Fitting a nanobody to the helical face of a DUF2188 protein

A helical surface that mixes small nonpolar side chains with charged ones poses an awkward chemical problem. A binder has to cover the modest greasy area while leaving the neighbouring charges either in water or beside a suitable partner. This site on a DUF2188 domain-containing protein from Bacteroidota was such a surface, with an isoleucine, a valine and several threonines set among glutamates and lysines.

Target sequence: MPWYNGDYPPSYKNQPKYLRDKATEIANEVLKTTGNEGEAIATGLKQARKHFEHHPEEIPKNEK

Starting nanobody: EVQLVESGGGLVQPGGSLTLSCAASGSISGFYIMAWYRQAPGKKRELVAGILLGVITKYMDSVKGRFTISRDNAKNSVYLQMNSLRAEDTAVYYCAAGNSYSVLDEEGYDYWGQGTLVTVSS

Residues are numbered sequentially along each chain, without an antibody numbering scheme. All structures and effects described here were computed from a model, so they are plausible predictions that no measurement has confirmed.

The starting nanobody relied on two loops. In CDR2, Leu52, Leu53, Ile56 and Lys58 covered a target patch that included Ile26, Val30, Thr33 and Thr43. In CDR3, Tyr101 lay along a target helix, while Val103 and Leu104 met the target's Thr33. Each design was made from the best one so far, called the parent, and compared with it.

1. L52N+L53Y came out far behind in the prediction. In the parent, Leu52 rested against the target's Glu29 and Val30, and Leu53 against its Ile26 and Gln47. With both replaced, the model could not place the nanobody reliably. A polar amide may have suited Val30 poorly, or the tyrosine may have been hard to accommodate, but the two effects could not be separated.

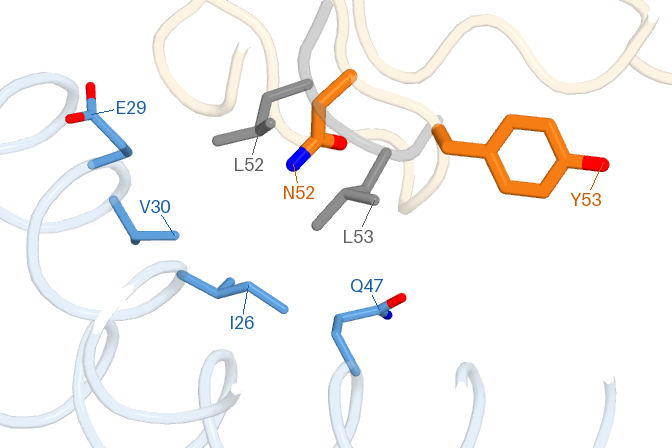
L52N+L53Y is overlaid on the parent's pose, with old side chains in gray, new ones in orange, and target Ile26, Glu29, Val30 and Gln47 in blue. Only one of the repeated predictions is pictured each time, with dashes for its possible hydrogen bonds; the text follows the consensus of the predictions, so the two can differ.

2. Y32T, in CDR1, gave a poorer predicted binder. The binder's Tyr32 had only grazed the target's His51, and the shorter threonine made no lasting contact. The ring may have contributed through that touch or by supporting the nearby loops.

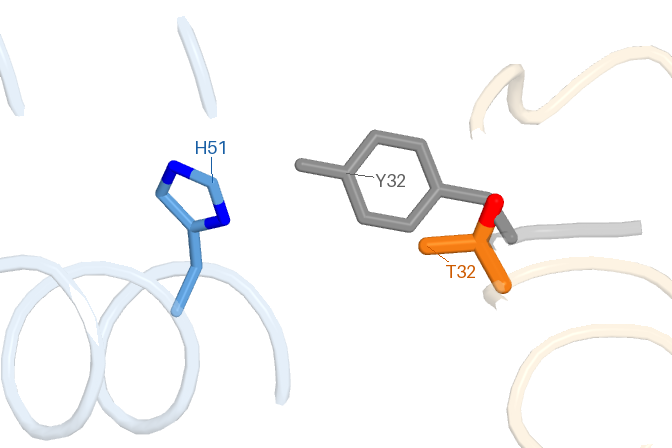
Y32T is shown beside target His51.

3. With I56V+L104N, computed binding went down sharply. The binder's Ile56 had nestled among the target's Val30, Thr33, Glu39 and Thr43, and Leu104 had also leaned on that Thr33. The variant had no dependable binding pose. Both replacements removed nonpolar surface around the same threonine, a plausible cause that could not be assigned to either alone.

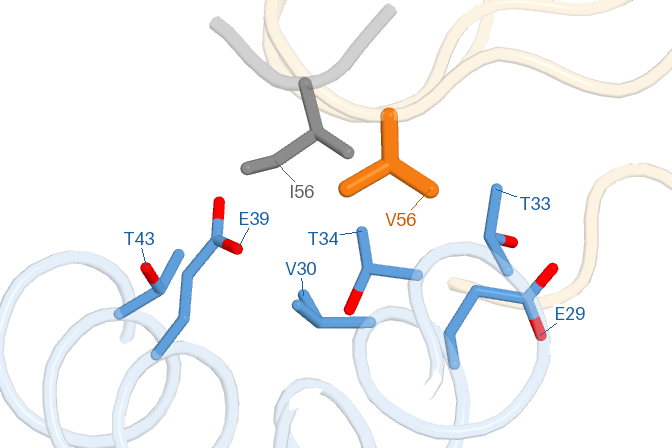
I56V is shown among target Glu29, Val30, Thr33, Thr34, Glu39 and Thr43.

4. Y32Q was expected to be a weaker binder. Glutamine is longer than threonine and can form hydrogen bonds, yet it too failed to keep the tyrosine's light contact with the target's His51. In this parent, neither polar side chain made up for the ring.

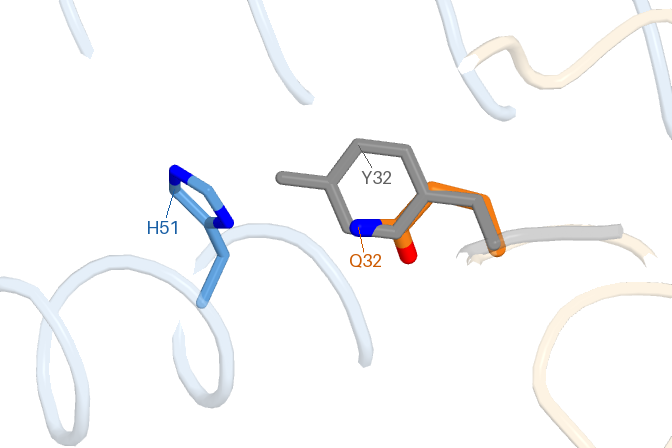
Y32Q appears next to target His51.

5. Y101R+L104W was predicted to be severely damaging. The binder's Tyr101 had stretched across the target's Lys22, Glu25, Ile26 and Glu29, while Leu104 met target Thr33. No trustworthy arrangement of the complex remained. Trading a flat ring for a flexible cation while enlarging the leucine probably spoiled the fit of CDR3 along the helix.

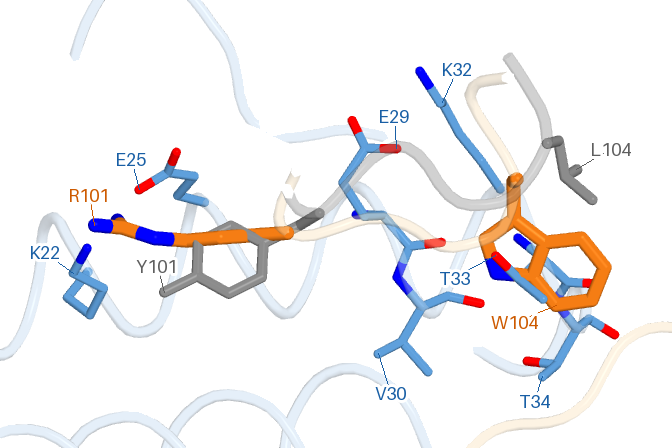
Y101R+L104W is overlaid on the parent's pose near target Lys22, Glu25, Glu29, Lys32 and Thr33.

6. I56W+K58Q made a much poorer predicted binder. Both original CDR2 residues had touched the target's Thr33, with Ile56 also reaching its Val30, Glu39 and Thr43. The new pose was too uncertain to read contacts from. Tryptophan may have been too large for the isoleucine's space, although losing the lysine's charge near an acidic surface could also have mattered.

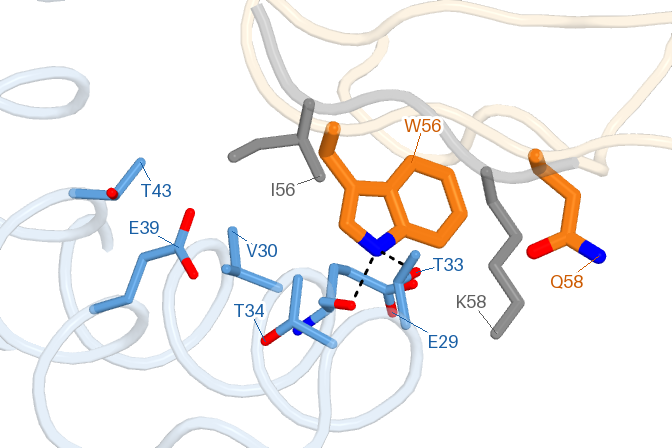
I56W+K58Q is shown with target Val30, Thr33, Glu39 and Thr43.

7. For S102D+D105R, computed binding fell steeply. In the parent's CDR3, Ser102 brushed the target's Glu29 and Asp105 had no consistent partner, yet replacing them left the docking unresolved. An aspartate beside Glu29 could have been repelled, and the charge reversal at position 105 could have disturbed the loop itself.

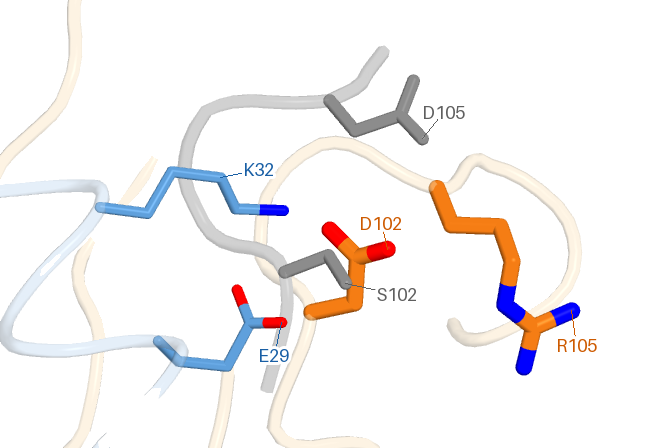
S102D+D105R is shown near target Glu29 and Lys32.

8. I56W+Y101E landed far behind the parent in the prediction. It altered the two binder residues with the broadest contacts, Ile56 around target Val30 and Thr33, and Tyr101 along the helix from target Lys22 to Glu29. The model found no convincing placement. Crowding at position 56 and repulsion between the new glutamate and the target's acids were both reasonable suspects.

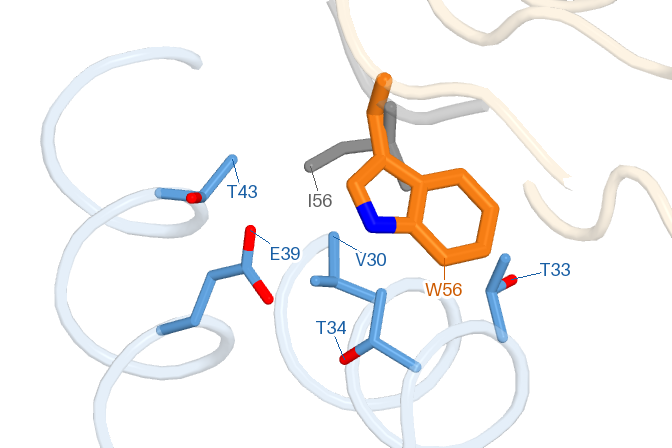
I56W is overlaid on the parent's pose among target Val30, Thr33, Thr34, Glu39 and Thr43.

9. L53F came out ahead in the prediction. Phenylalanine kept the leucine's contacts with the target's Ile26 and Gln47 and also reached its Thr43. The rest of CDR2 adjusted: Leu52 lost its packing against target Glu29 and Val30, and Ile56 gave up target Thr43. The broader nonpolar ring apparently covered this patch well enough to outweigh those losses. This design became the parent.

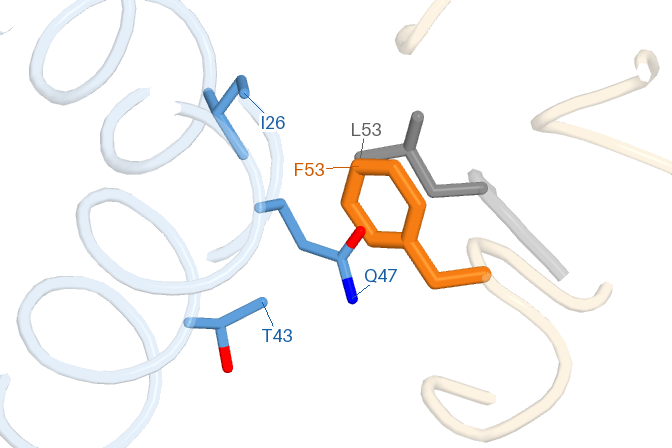
L53F is shown against target Ile26, Thr43 and Gln47.

10. K58S+Y101E was expected to bind far more weakly. The binder's Lys58 had lain against target Thr33, and its Tyr101 had covered a stretch containing target Glu25 and Glu29. No reliable pose emerged for the variant. Together the replacements removed a positive charge, added a negative one and shrank two contacting side chains, probably a poor combination for this acidic face.

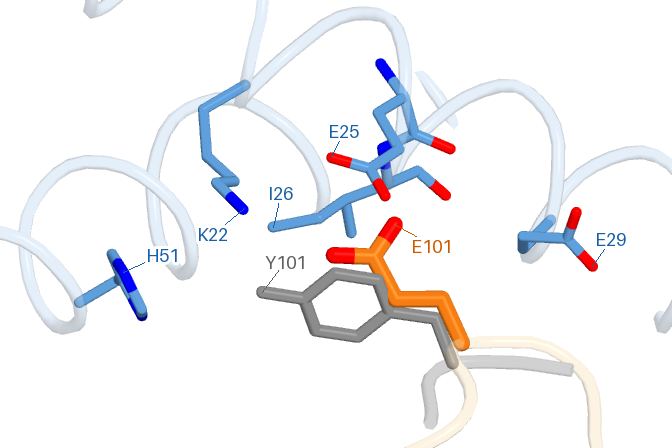
Y101E is overlaid on the parent's pose beside target Lys22, Glu25, Ile26, Glu29 and His51.

11. V55S+D105N was predicted to be tolerated, with essentially no change. Neither position 55 in CDR2 nor position 105 in CDR3 held a stable contact with the target, before or after. That fitted the idea that modest polar replacements away from the packed surface cost little. The parent was kept.

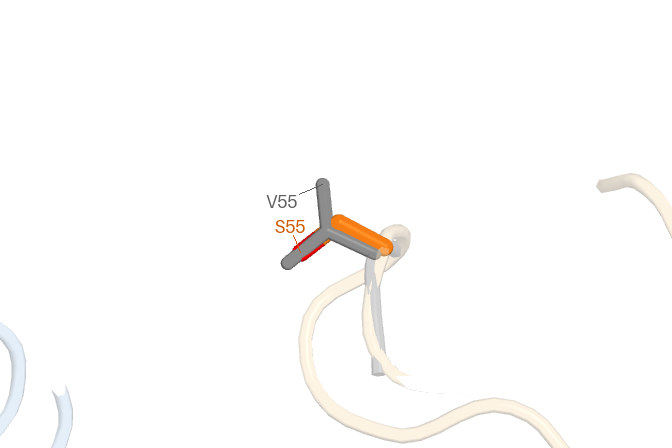
V55S is shown with no target residue close enough to draw.

12. F53R+I56L sent computed binding far down. The binder's Phe53 had covered the target's Ile26, Thr43 and Gln47, and Ile56 its Val30, Thr33 and Glu39. Afterwards the nanobody's position was uncertain. Arginine brought a charge to a largely nonpolar contact, while leucine kept the isoleucine's size but moved its branch point. Either could have upset the fit.

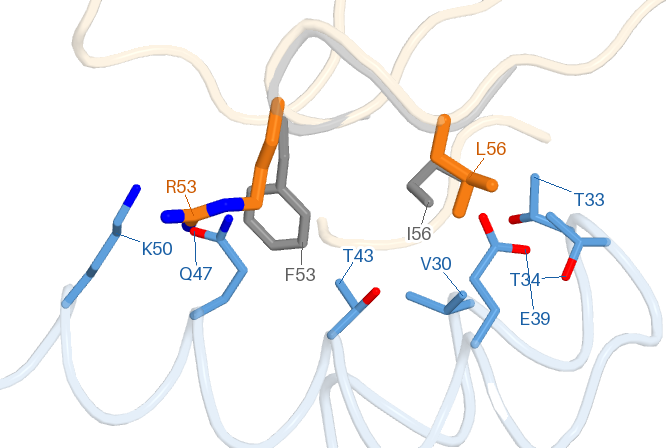
F53R+I56L is overlaid on the parent's pose near target Val30, Thr33, Glu39, Thr43 and Gln47.

13. Y101R on its own was a far poorer predicted binder. Arginine might seem a natural partner for the target's Glu25 and Glu29, but the model no longer settled on a complex. Tyr101 had lain against those residues as well as target Lys22 and Ile26. Charged side chains have nonpolar stems, and a ring resting on them apparently offered more than an opposite charge did.

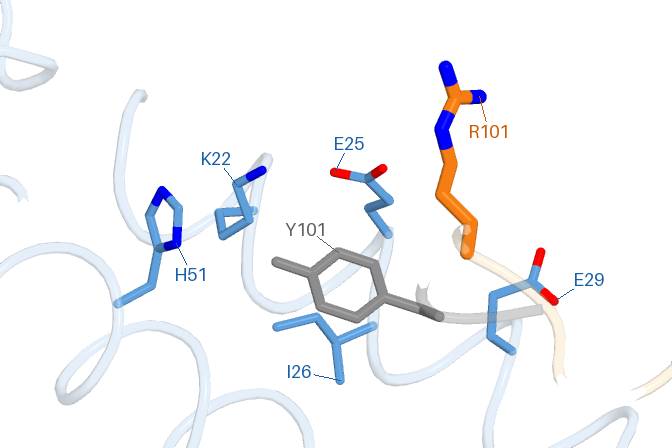
Y101R is overlaid on the parent's pose with target Lys22, Glu25, Ile26, Glu29 and His51.

14. L104W alone was predicted to be highly damaging. In this parent, Leu104 made only glancing contact with the target's Lys32, yet tryptophan left no credible pose. Losing so light a contact hardly explained the drop, and the bulky indole more likely crowded the helix or reshaped CDR3. Each half of design 5 had thus been harmful by itself in the newer parent.

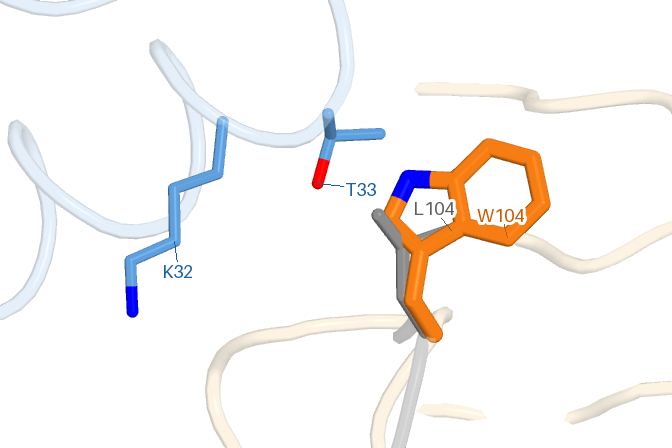
L104W is overlaid on the parent's pose beside target Lys32 and Thr33.

15. Y101G fell a long way behind in the prediction. Glycine removed the whole side chain that had spanned the target's Lys22, Glu25, Ile26 and Glu29, and the binding mode became ill-defined. Since no charge was introduced, the result pointed to lost packing, perhaps compounded by a floppier loop.

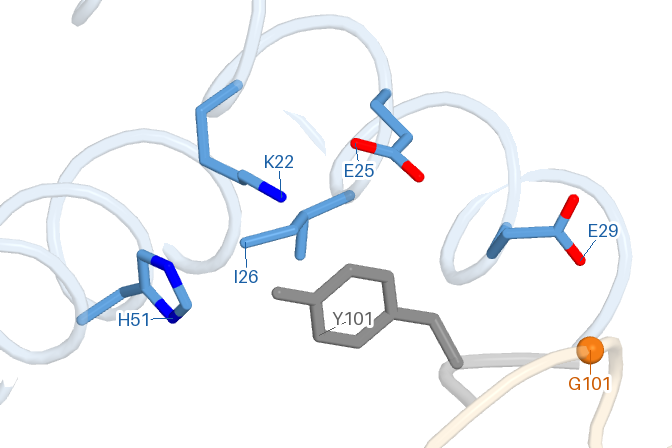
Y101G is overlaid on the parent's pose near target Lys22, Glu25, Ile26, Glu29 and His51.

16. With Y101A+S102R, computed binding went down. Of the tyrosine's target partners, Ala101 kept only Glu29, and Arg102 rested against that glutamate where Ser102 had hydrogen-bonded to it. The binder's Asp105 gained a salt bridge to target Lys32 but also came close to the like charge of Glu29, and binder Ile56 lost target Glu39. The setback was milder than with glycine, though whether alanine or arginine softened it was unclear.

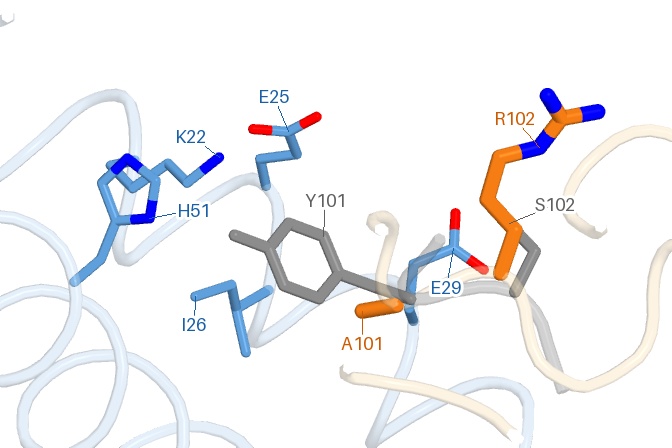
Y101A+S102R is shown with target Lys22, Glu25, Ile26, Glu29 and His51.

17. G54E+V55T was expected to be a stronger binder. Neither CDR2 position had engaged the target in the parent. The new Glu54 just reached the target's Lys50, Thr55 stayed free of it, and the binder's Leu52 regained its packing on target Val30. Charge attraction or a subtly reseated loop could have helped, but neither replacement was tried alone. Both were carried forward.

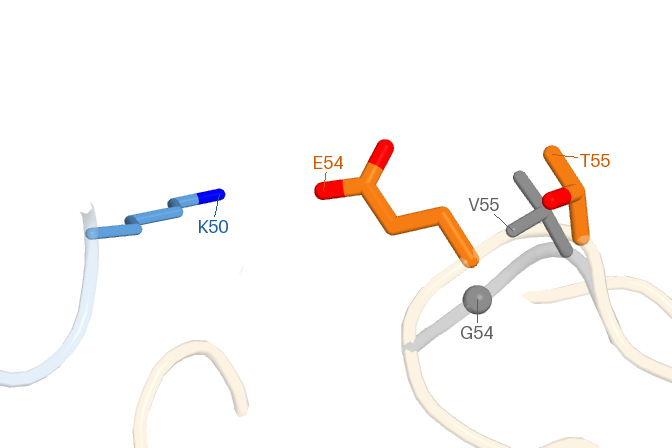
G54E+V55T is shown near target Lys50.

18. Y32N+N99K was predicted to be advantageous. The parent's Tyr32 had hydrogen-bonded to the target's His51, whereas Asn32 made no persistent contact, and position 99 in CDR3 made none before or after. The contacts therefore did not explain the gain. Threonine and glutamine at position 32 had set back an earlier parent, so the difference could have come from asparagine, from Lys99 or from the changed background. Both replacements were kept.

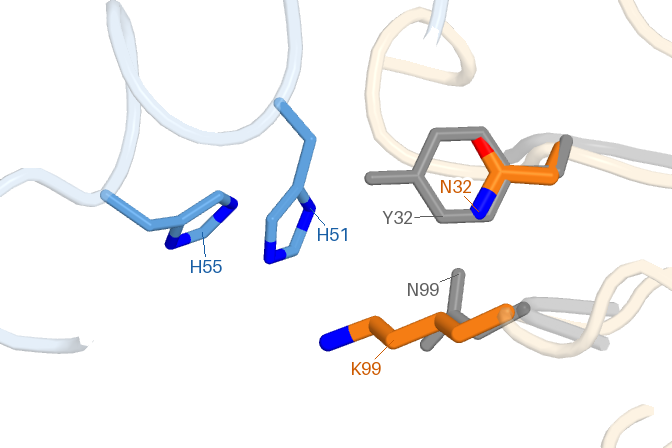
Y32N+N99K is shown with target His51 and His55.

Design 18 was the best overall. It carried Y32N+L53F+G54E+V55T+N99K, had a confidently modelled interface, and came out far ahead of the starting nanobody in the prediction.

Final sequence: EVQLVESGGGLVQPGGSLTLSCAASGSISGFNIMAWYRQAPGKKRELVAGILFETITKYMDSVKGRFTISRDNAKNSVYLQMNSLRAEDTAVYYCAAGKSYSVLDEEGYDYWGQGTLVTVSS

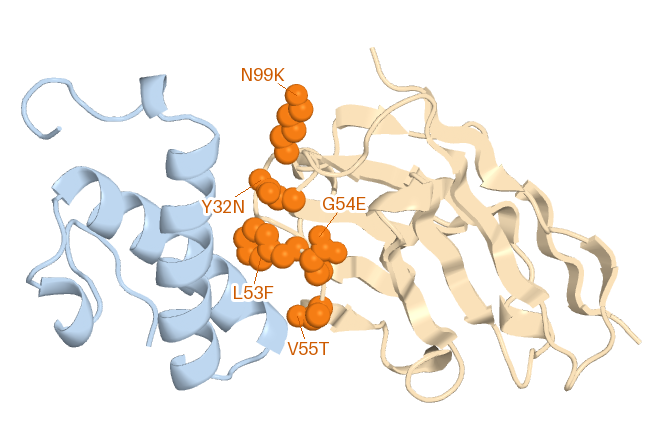
The whole final complex is shown with the target in pale blue, the binder in pale orange and the side chains that differ from the start as orange spheres.

The predictions favored a binder that met these helices with two aromatic rings and a few compact nonpolar side chains. Phe53 covered the target's Ile26, Thr43 and Gln47, and was the only replacement shown to help on its own. Tyr101 lay across the target's Lys22, Glu25, Ile26 and Glu29, and every design without it fell behind. Around the rings, Leu52 met target Val30, Ile56 met target Val30, Thr33 and Thr43, and Val103 met target Thr33. The case for keeping these three aliphatic residues was less direct, since Leu52 and Ile56 were changed only alongside other positions and Val103 was never varied.

The predictions allowed polar and charged residues at the margins, where Glu54 with Thr55 and Asn32 with Lys99 were favored as pairs. They argued against a small or charged residue at position 101, against tryptophan at 104, and against combinations that made the CDR2 packing residues more polar or altered the shape of Ile56. Despite the many charges on this target, its best predicted binder held on mainly through closely fitted aromatic and aliphatic side chains.